Reading a nanobody interface on a transglycosylase SLT domain

A tryptophan, the bulkiest of side chains, marks this site on a transglycosylase SLT domain-containing protein from Gammaproteobacteria. It sits on a largely helical surface that mixes nonpolar and charged residues, and the binder facing it is a nanobody. All structures and outcomes here are computed, so each verdict comes from a prediction and none from an assay.

Target sequence: MKKLLLTIALISTNASAFCFEEAGRVFDVNPKLLKAIAFTESSMNPSAFNDKNRNGTADYGLMQINSTWFERLEAKGISRDVVINDPCTNVFVGAWILAQNFETSGETWLSVGAYNAGYSNRTEKARQKYIGIVQTNLARLNE

Starting nanobody: DVQLQASGGGSVQAGGSLRLSCVASQNIQSLLAMGWYRQVPGSQRERVALIVGQWPFYAGSVEGRFTISRDNAKNSIYLQMNNLKPEDSAVYYCRAVRSQPYWGQGTQVTVSS

Backbone model:
Amino acid sequence: MKKLLLTIALISTNASAFCFEEAGRVFDVNPKLLKAIAFTESSMNPSAFNDKNRNGTADYGLMQINSTWFERLEAKGISRDVVINDPCTNVFVGAWILAQNFETSGETWLSVGAYNAGYSNRTEKARQKYIGIVQTNLARLNE
Amino acid sequence: DVQLQASGGGSVQAGGSLRLSCVASQNIQSLLAMGWYRQVPGSQRERVALIVGQWPFYAGSVEGRFTISRDNAKNSIYLQMNNLKPEDSAVYYCRAVRSQPYWGQGTQVTVSS
């Protein structure tokens, strides 16, 4: 119930319990794009969990935050428990990761695809497939 | 409306330090986020550092050199900028987010080699 939880609770009392609009405003990313990514990653399930990655890592929540981020997030004061269990925080972290990709490779579909598949030539097919799914979900949100 | 007053800019040699300040007209505890953006003429404003609640976030180019902090009693945030480089030269803008973003006036930072 510390200062962190109070701040997140204040954010999450808006009509959007998952904070896509808030995270979009804070990190300068399109909130509909964040929603499309959440649909792609988790089918909008805040309890989604994937432990089948070949490298032994796991993915958590609406935005499927990979466990390799937890050390850096804990250094900022963001515990893994909050990332896993608070959907609003999960979305904020996902928006931050996407914003970092935009800093690296611009506001491009490459940057969106890298959210899931990184930038390696080896992952090009996976990246393009992911981009296509996100684009489909984004188009449906614009209907 | 949230009004923001930024200050602390100036000229410094490469390797030097500056501390920017931003005072808000309202209680900063009610804001979603505050932070610093910078802009070089002819470019888009770029995010430098944000504080979301008490969580700091930095652009990769400044991480490890810049530190954002807040002082609730003074309704202020600060940006401590260490080991400044010529590429850090820009107009720095304070930003606050509630239901929408609000911007302060810029303060010029000039780093000479």

Residues are numbered sequentially along each chain, not by an antibody scheme. Every substitution is in the nanobody, and each variant is compared with the template, meaning the best design so far.

What does Leu32Pro do in the first binding loop, CDR1? Result: The variant underperforms in silico by a wide margin. Leu32 rests against target Glu22, whereas the proline variant cannot be placed reliably on the target. Proline shortens the side chain and constrains the backbone, and either change could be responsible.

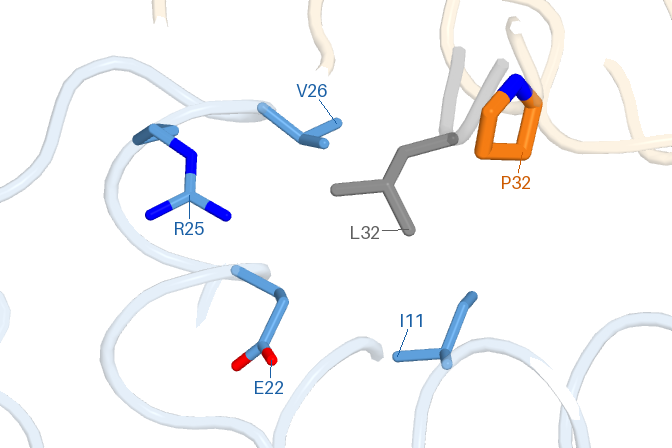
Leu32Pro laid onto the template's pose, with the old side chain gray, the new one orange, and target Ile11, Glu22, Arg25 and Val26 blue. These views use one predicted model apiece and draw its polar contacts as dashes; the text follows the consensus of the predictions, so the two can differ.

How does Leu32Thr fare at the same position? Result: The predicted effect is strongly negative. Again no dependable pose emerges. Threonine lacks proline's ring, which suggests that giving up leucine's nonpolar bulk beside target Glu22 is damaging enough.

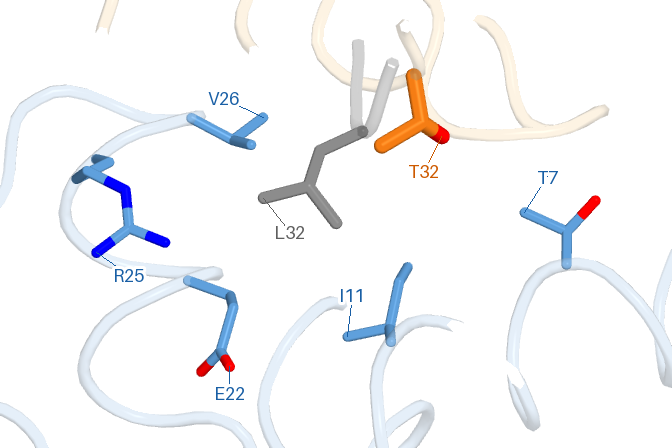
Leu32Thr overlaid on the template's pose, near target Glu22, Arg25 and Val26.

What follows from Arg95Asp in CDR3? Result: This variant falls far below the template in silico. Arg95 forms a salt bridge with target Asp28 and hydrogen bonds to the backbone of target Arg25 and Val26. With aspartate the pose is uncertain, plausibly because a short acid cannot donate those bonds and would repel Asp28.

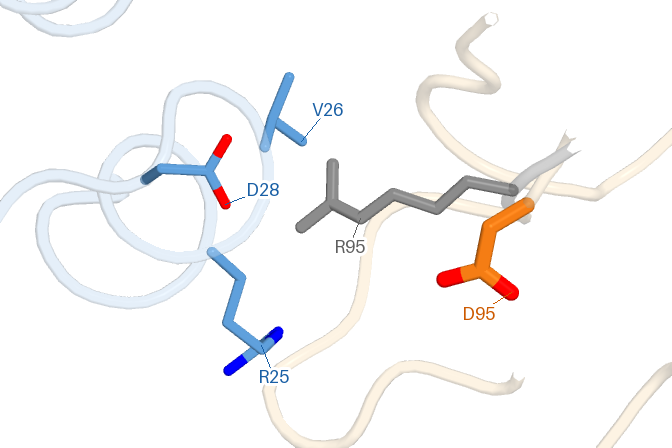
Arg95Asp overlaid on the template's pose, with target Arg25, Val26 and Asp28.

What about Ser99Asp, farther along CDR3? Result: It outperforms in silico and becomes the template. Ser99 makes a backbone hydrogen bond with target Arg25, while Asp99 only grazes that residue. The direct contacts do not explain the gain, though a negative charge near the arginine may help.

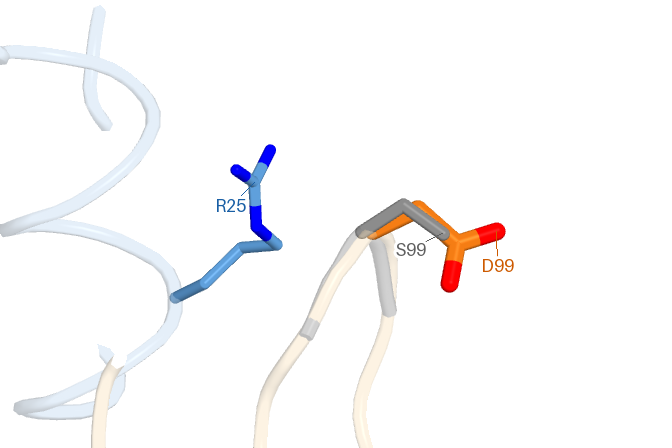
Ser99Asp beside target Arg25.

Does Leu31Ile in CDR1 make a difference? Result: The predicted effect is negative. Neither side chain keeps a steady hold on the target, so the cause is unclear. Isoleucine branches closer to the backbone and may alter the loop's shape.

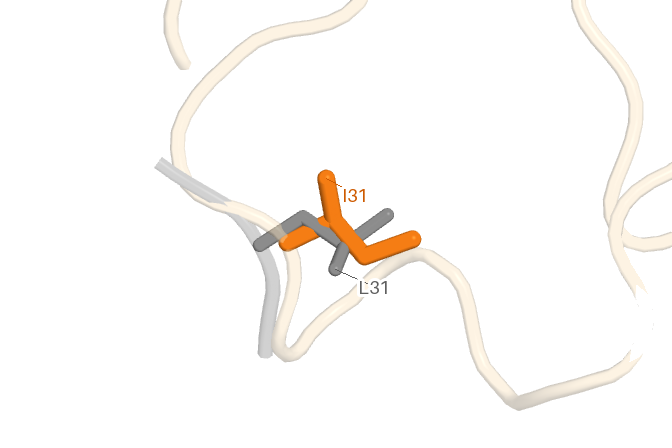
Leu31Ile, with no target residue near enough to draw.

How does Asp99Thr in CDR3 compare? Result: The variant underperforms in silico, and Asp99 stays. Threonine replaces a glancing contact with a backbone hydrogen bond to target Arg25, like the one serine makes. Both neutral residues trail aspartate, suggesting that charge counts for more here than that bond.

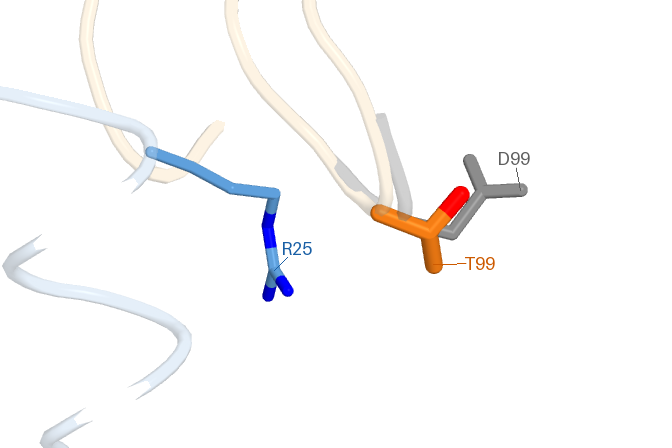
Asp99Thr beside target Arg25.

What happens with Leu32Ser in CDR1? Result: A large negative effect is predicted. Where leucine leans on target Glu22, serine merely brushes Glu22 and Val26. As with proline and threonine, the side chain appears too small to fill the space.

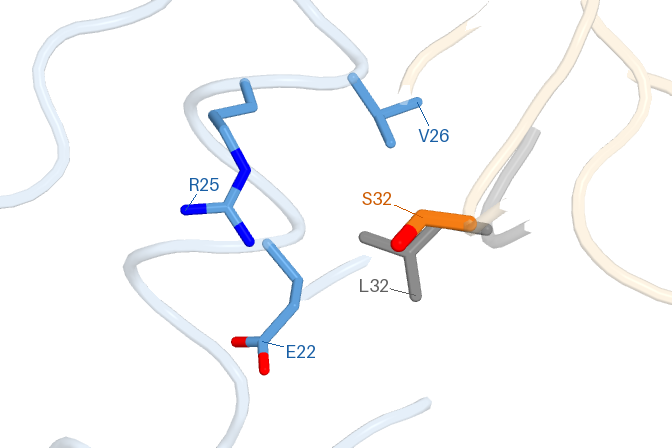
Leu32Ser with target Glu22, Arg25 and Val26.

What does Gly53Lys do in CDR2? Result: The predicted effect is positive, and Lys53 joins Asp99 in the template. Neither glycine nor lysine contacts the target consistently, so the interface offers no direct explanation. A less flexible loop or the added charge might contribute.

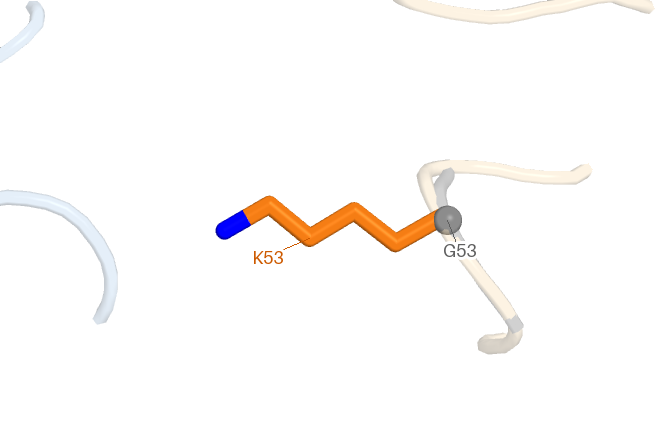
Gly53Lys, with no target residue close enough to show.

How does Phe57Tyr in CDR2 perform? Result: It underperforms heavily in silico. Phe57 nestles among target Phe27, Lys76, Ile78 and Trp96, but tyrosine keeps only Phe27 and Trp96. Nanobody Pro56 also loses its backbone hydrogen bond to target Lys76. New contacts, from nanobody Val52 to target Phe27 and nanobody Trp55 to target Gly77, do not compensate. The added hydroxyl probably fits this mostly nonpolar pocket poorly and shifts the loop.

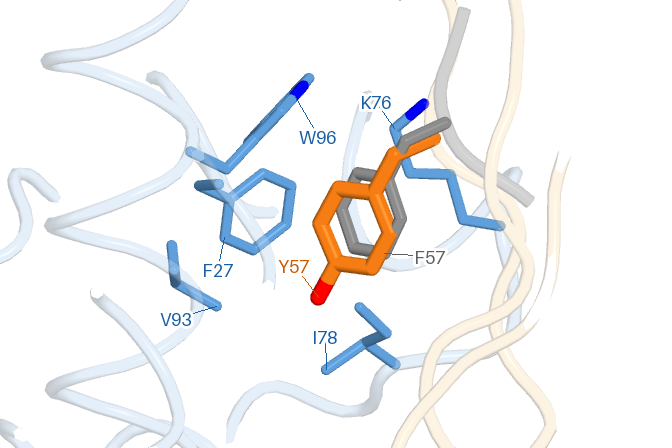
Phe57Tyr among target Phe27, Lys76, Ile78, Val93 and Trp96.

What is the effect of Gln100Arg in CDR3? Result: The prediction is essentially unchanged, and the template keeps Gln100. Both side chains only skim target Arg25, which fits a position at the edge of the interface.

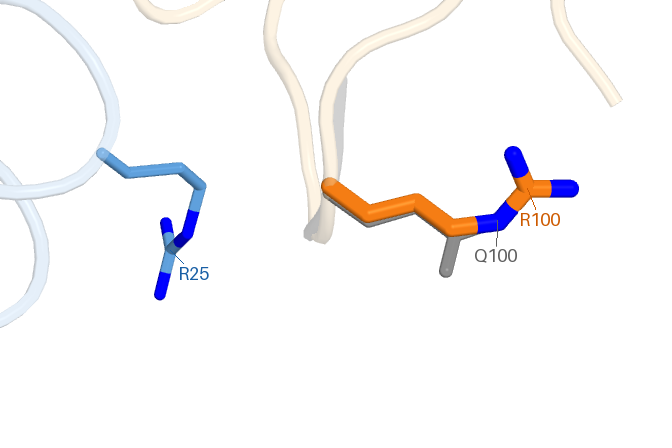
Gln100Arg near target Arg25.

How does Arg95Asn in CDR3 turn out? Result: The predicted effect is negative. Asparagine makes no lasting target contact, giving up arginine's bonds to target Arg25, Val26 and Asp28. Nanobody Tyr37 also loses its hydrogen bond to Asp28, nanobody Arg47 its salt bridge to Asp28, and nanobody Asp99 a backbone hydrogen bond that it makes with Arg25 in the current template. Arg95 thus seems to steady a wider polar network.

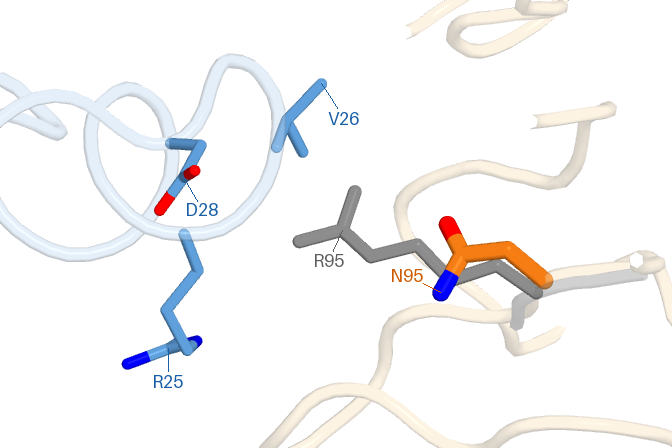
Arg95Asn with target Arg25, Val26 and Asp28.

What comes of Val52Leu in CDR2? Result: The variant outperforms in silico, so Leu52 is carried forward. Both residues lie against target Phe92, and with leucine in place nanobody Trp55 also settles onto target Gly77. The longer side chain may fill the nonpolar patch better and seat the loop more snugly.

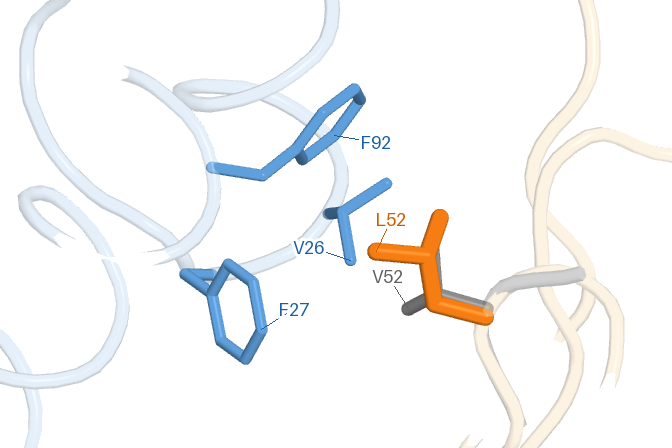
Val52Leu with target Val26, Phe27 and Phe92.

How does Phe57Asp in CDR2 compare with the template? Result: The predicted effect is large and negative. Aspartate forms a salt bridge with target Lys76 and both touches and hydrogen bonds to target Trp96, but loses phenylalanine's packing against target Phe27, Lys76 and Ile78. Nanobody Arg47 switches from target Asp28 to Glu103, nanobody Trp55 moves from target Gly77 to Lys76 and Phe92, and nanobody Tyr37 stops packing against Asp28. New polar bonds apparently cannot replace a well-fitted nonpolar ring.

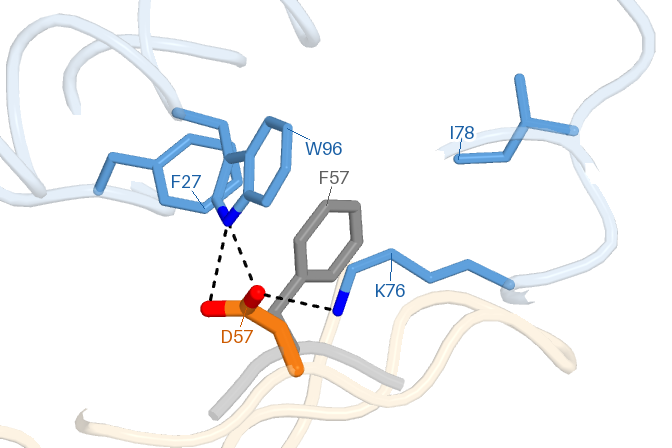
Phe57Asp among target Phe27, Lys76, Ile78 and Trp96.

What does Leu32Ile do in CDR1? Result: The predicted effect is neutral, and Leu32 remains. In this template leucine touches target Glu22 and Val26, while isoleucine touches Glu22 and Phe92. Isoleucine branches near the backbone just as threonine does, so size and nonpolar character seem to matter more than exact shape.

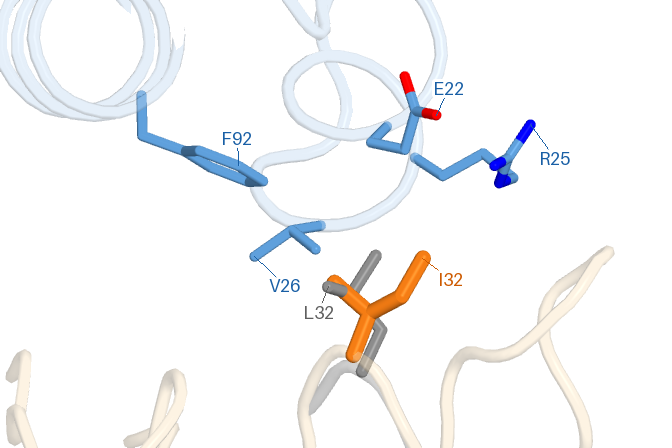
Leu32Ile with target Glu22, Arg25, Val26 and Phe92.

How does Arg95Tyr in CDR3 fare? Result: In silico it underperforms severely. No trustworthy pose is found, so arginine's bonds to target Arg25, Val26 and Asp28 have no clear counterpart. Taken with aspartate and asparagine, this suggests a need for a long, positive hydrogen bond donor, which bulk alone does not meet.

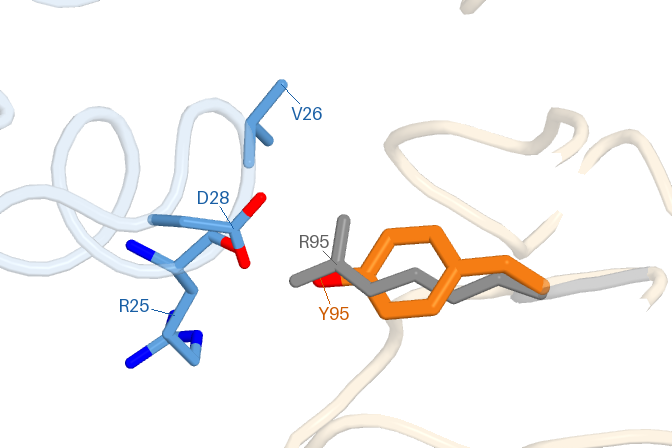
Arg95Tyr overlaid on the template's pose, with target Arg25, Val26 and Asp28.

What happens with Leu52Gly in CDR2? Result: The predicted effect is sharply negative. The contact with target Phe92 disappears, as does the packing of nanobody Leu32, Tyr37 and Trp55 against target Val26, Asp28 and Gly77, respectively. A salt bridge gained between nanobody Glu63 and target Lys76 does not offset this. The order of glycine, valine and leucine suggests that nonpolar volume here supports the surrounding interface.

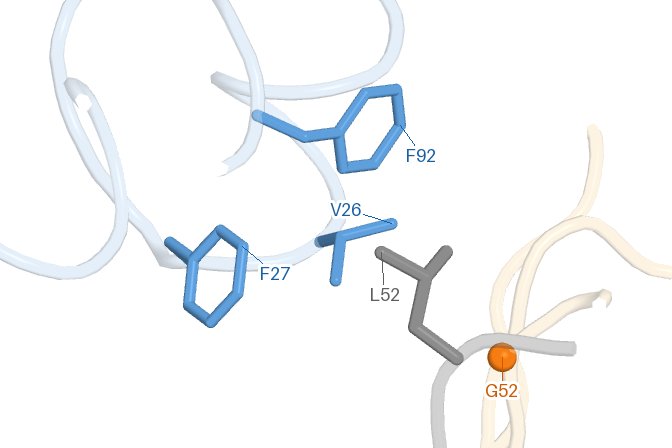
Leu52Gly with target Val26, Phe27 and Phe92.

Does Arg98Glu in CDR3 change the outcome? Result: The variant ties roughly with the template in silico, and Arg98 stays. Arginine makes only marginal contact with target Arg25, whereas glutamate makes a backbone hydrogen bond with it. Neither that bond nor the reversed charge brings a clear benefit.

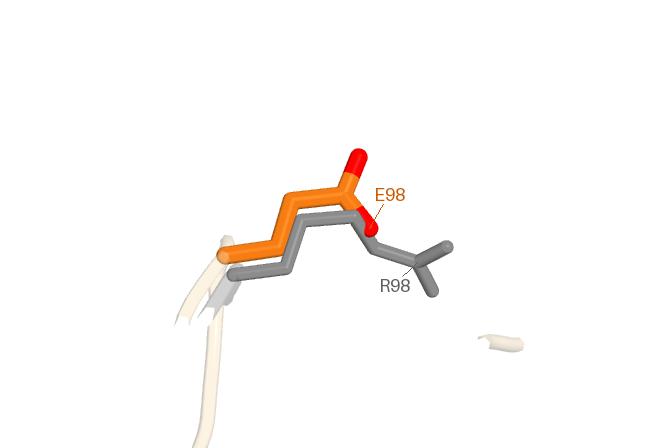
Arg98Glu, with no target residue drawn.

The best design overall carries Val52Leu, Gly53Lys and Ser99Asp. It far outperforms the starting nanobody in silico, and its interface is predicted with confidence.

Final nanobody: DVQLQASGGGSVQAGGSLRLSCVASQNIQSLLAMGWYRQVPGSQRERVALILKQWPFYAGSVEGRFTISRDNAKNSIYLQMNNLKPEDSAVYYCRAVRDQPYWGQGTQVTVSS

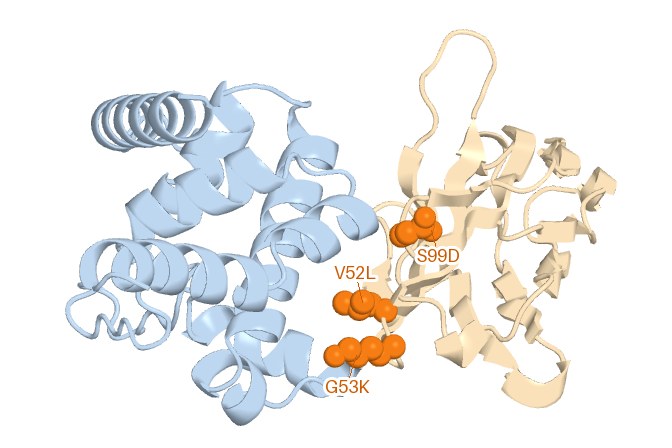
The final complex, with the target pale blue, the nanobody pale orange and the side chains that differ from the start as orange spheres.

What does this target want from a binder? The predictions favor well-fitted nonpolar side chains: leucine or isoleucine at nanobody position 32 beside target Glu22, leucine at 52 against target Phe92, and phenylalanine at 57 among target Phe27, Lys76, Ile78 and Trp96. They also favor arginine at 95, bonding to target Asp28 and the backbone of Arg25 and Val26, with nanobody Tyr37 and Arg47 engaging Asp28 as well. Away from this core they prefer Asp99, Lys53 and Leu31 in the nanobody, for less certain reasons, and tolerate the changes tried at 98 and 100. They argue against small residues at 32 and 52, a hydroxyl or an acid at 57, and trading away Arg95. A new hydrogen bond or salt bridge is no guarantee of a better prediction, especially when it costs nonpolar packing.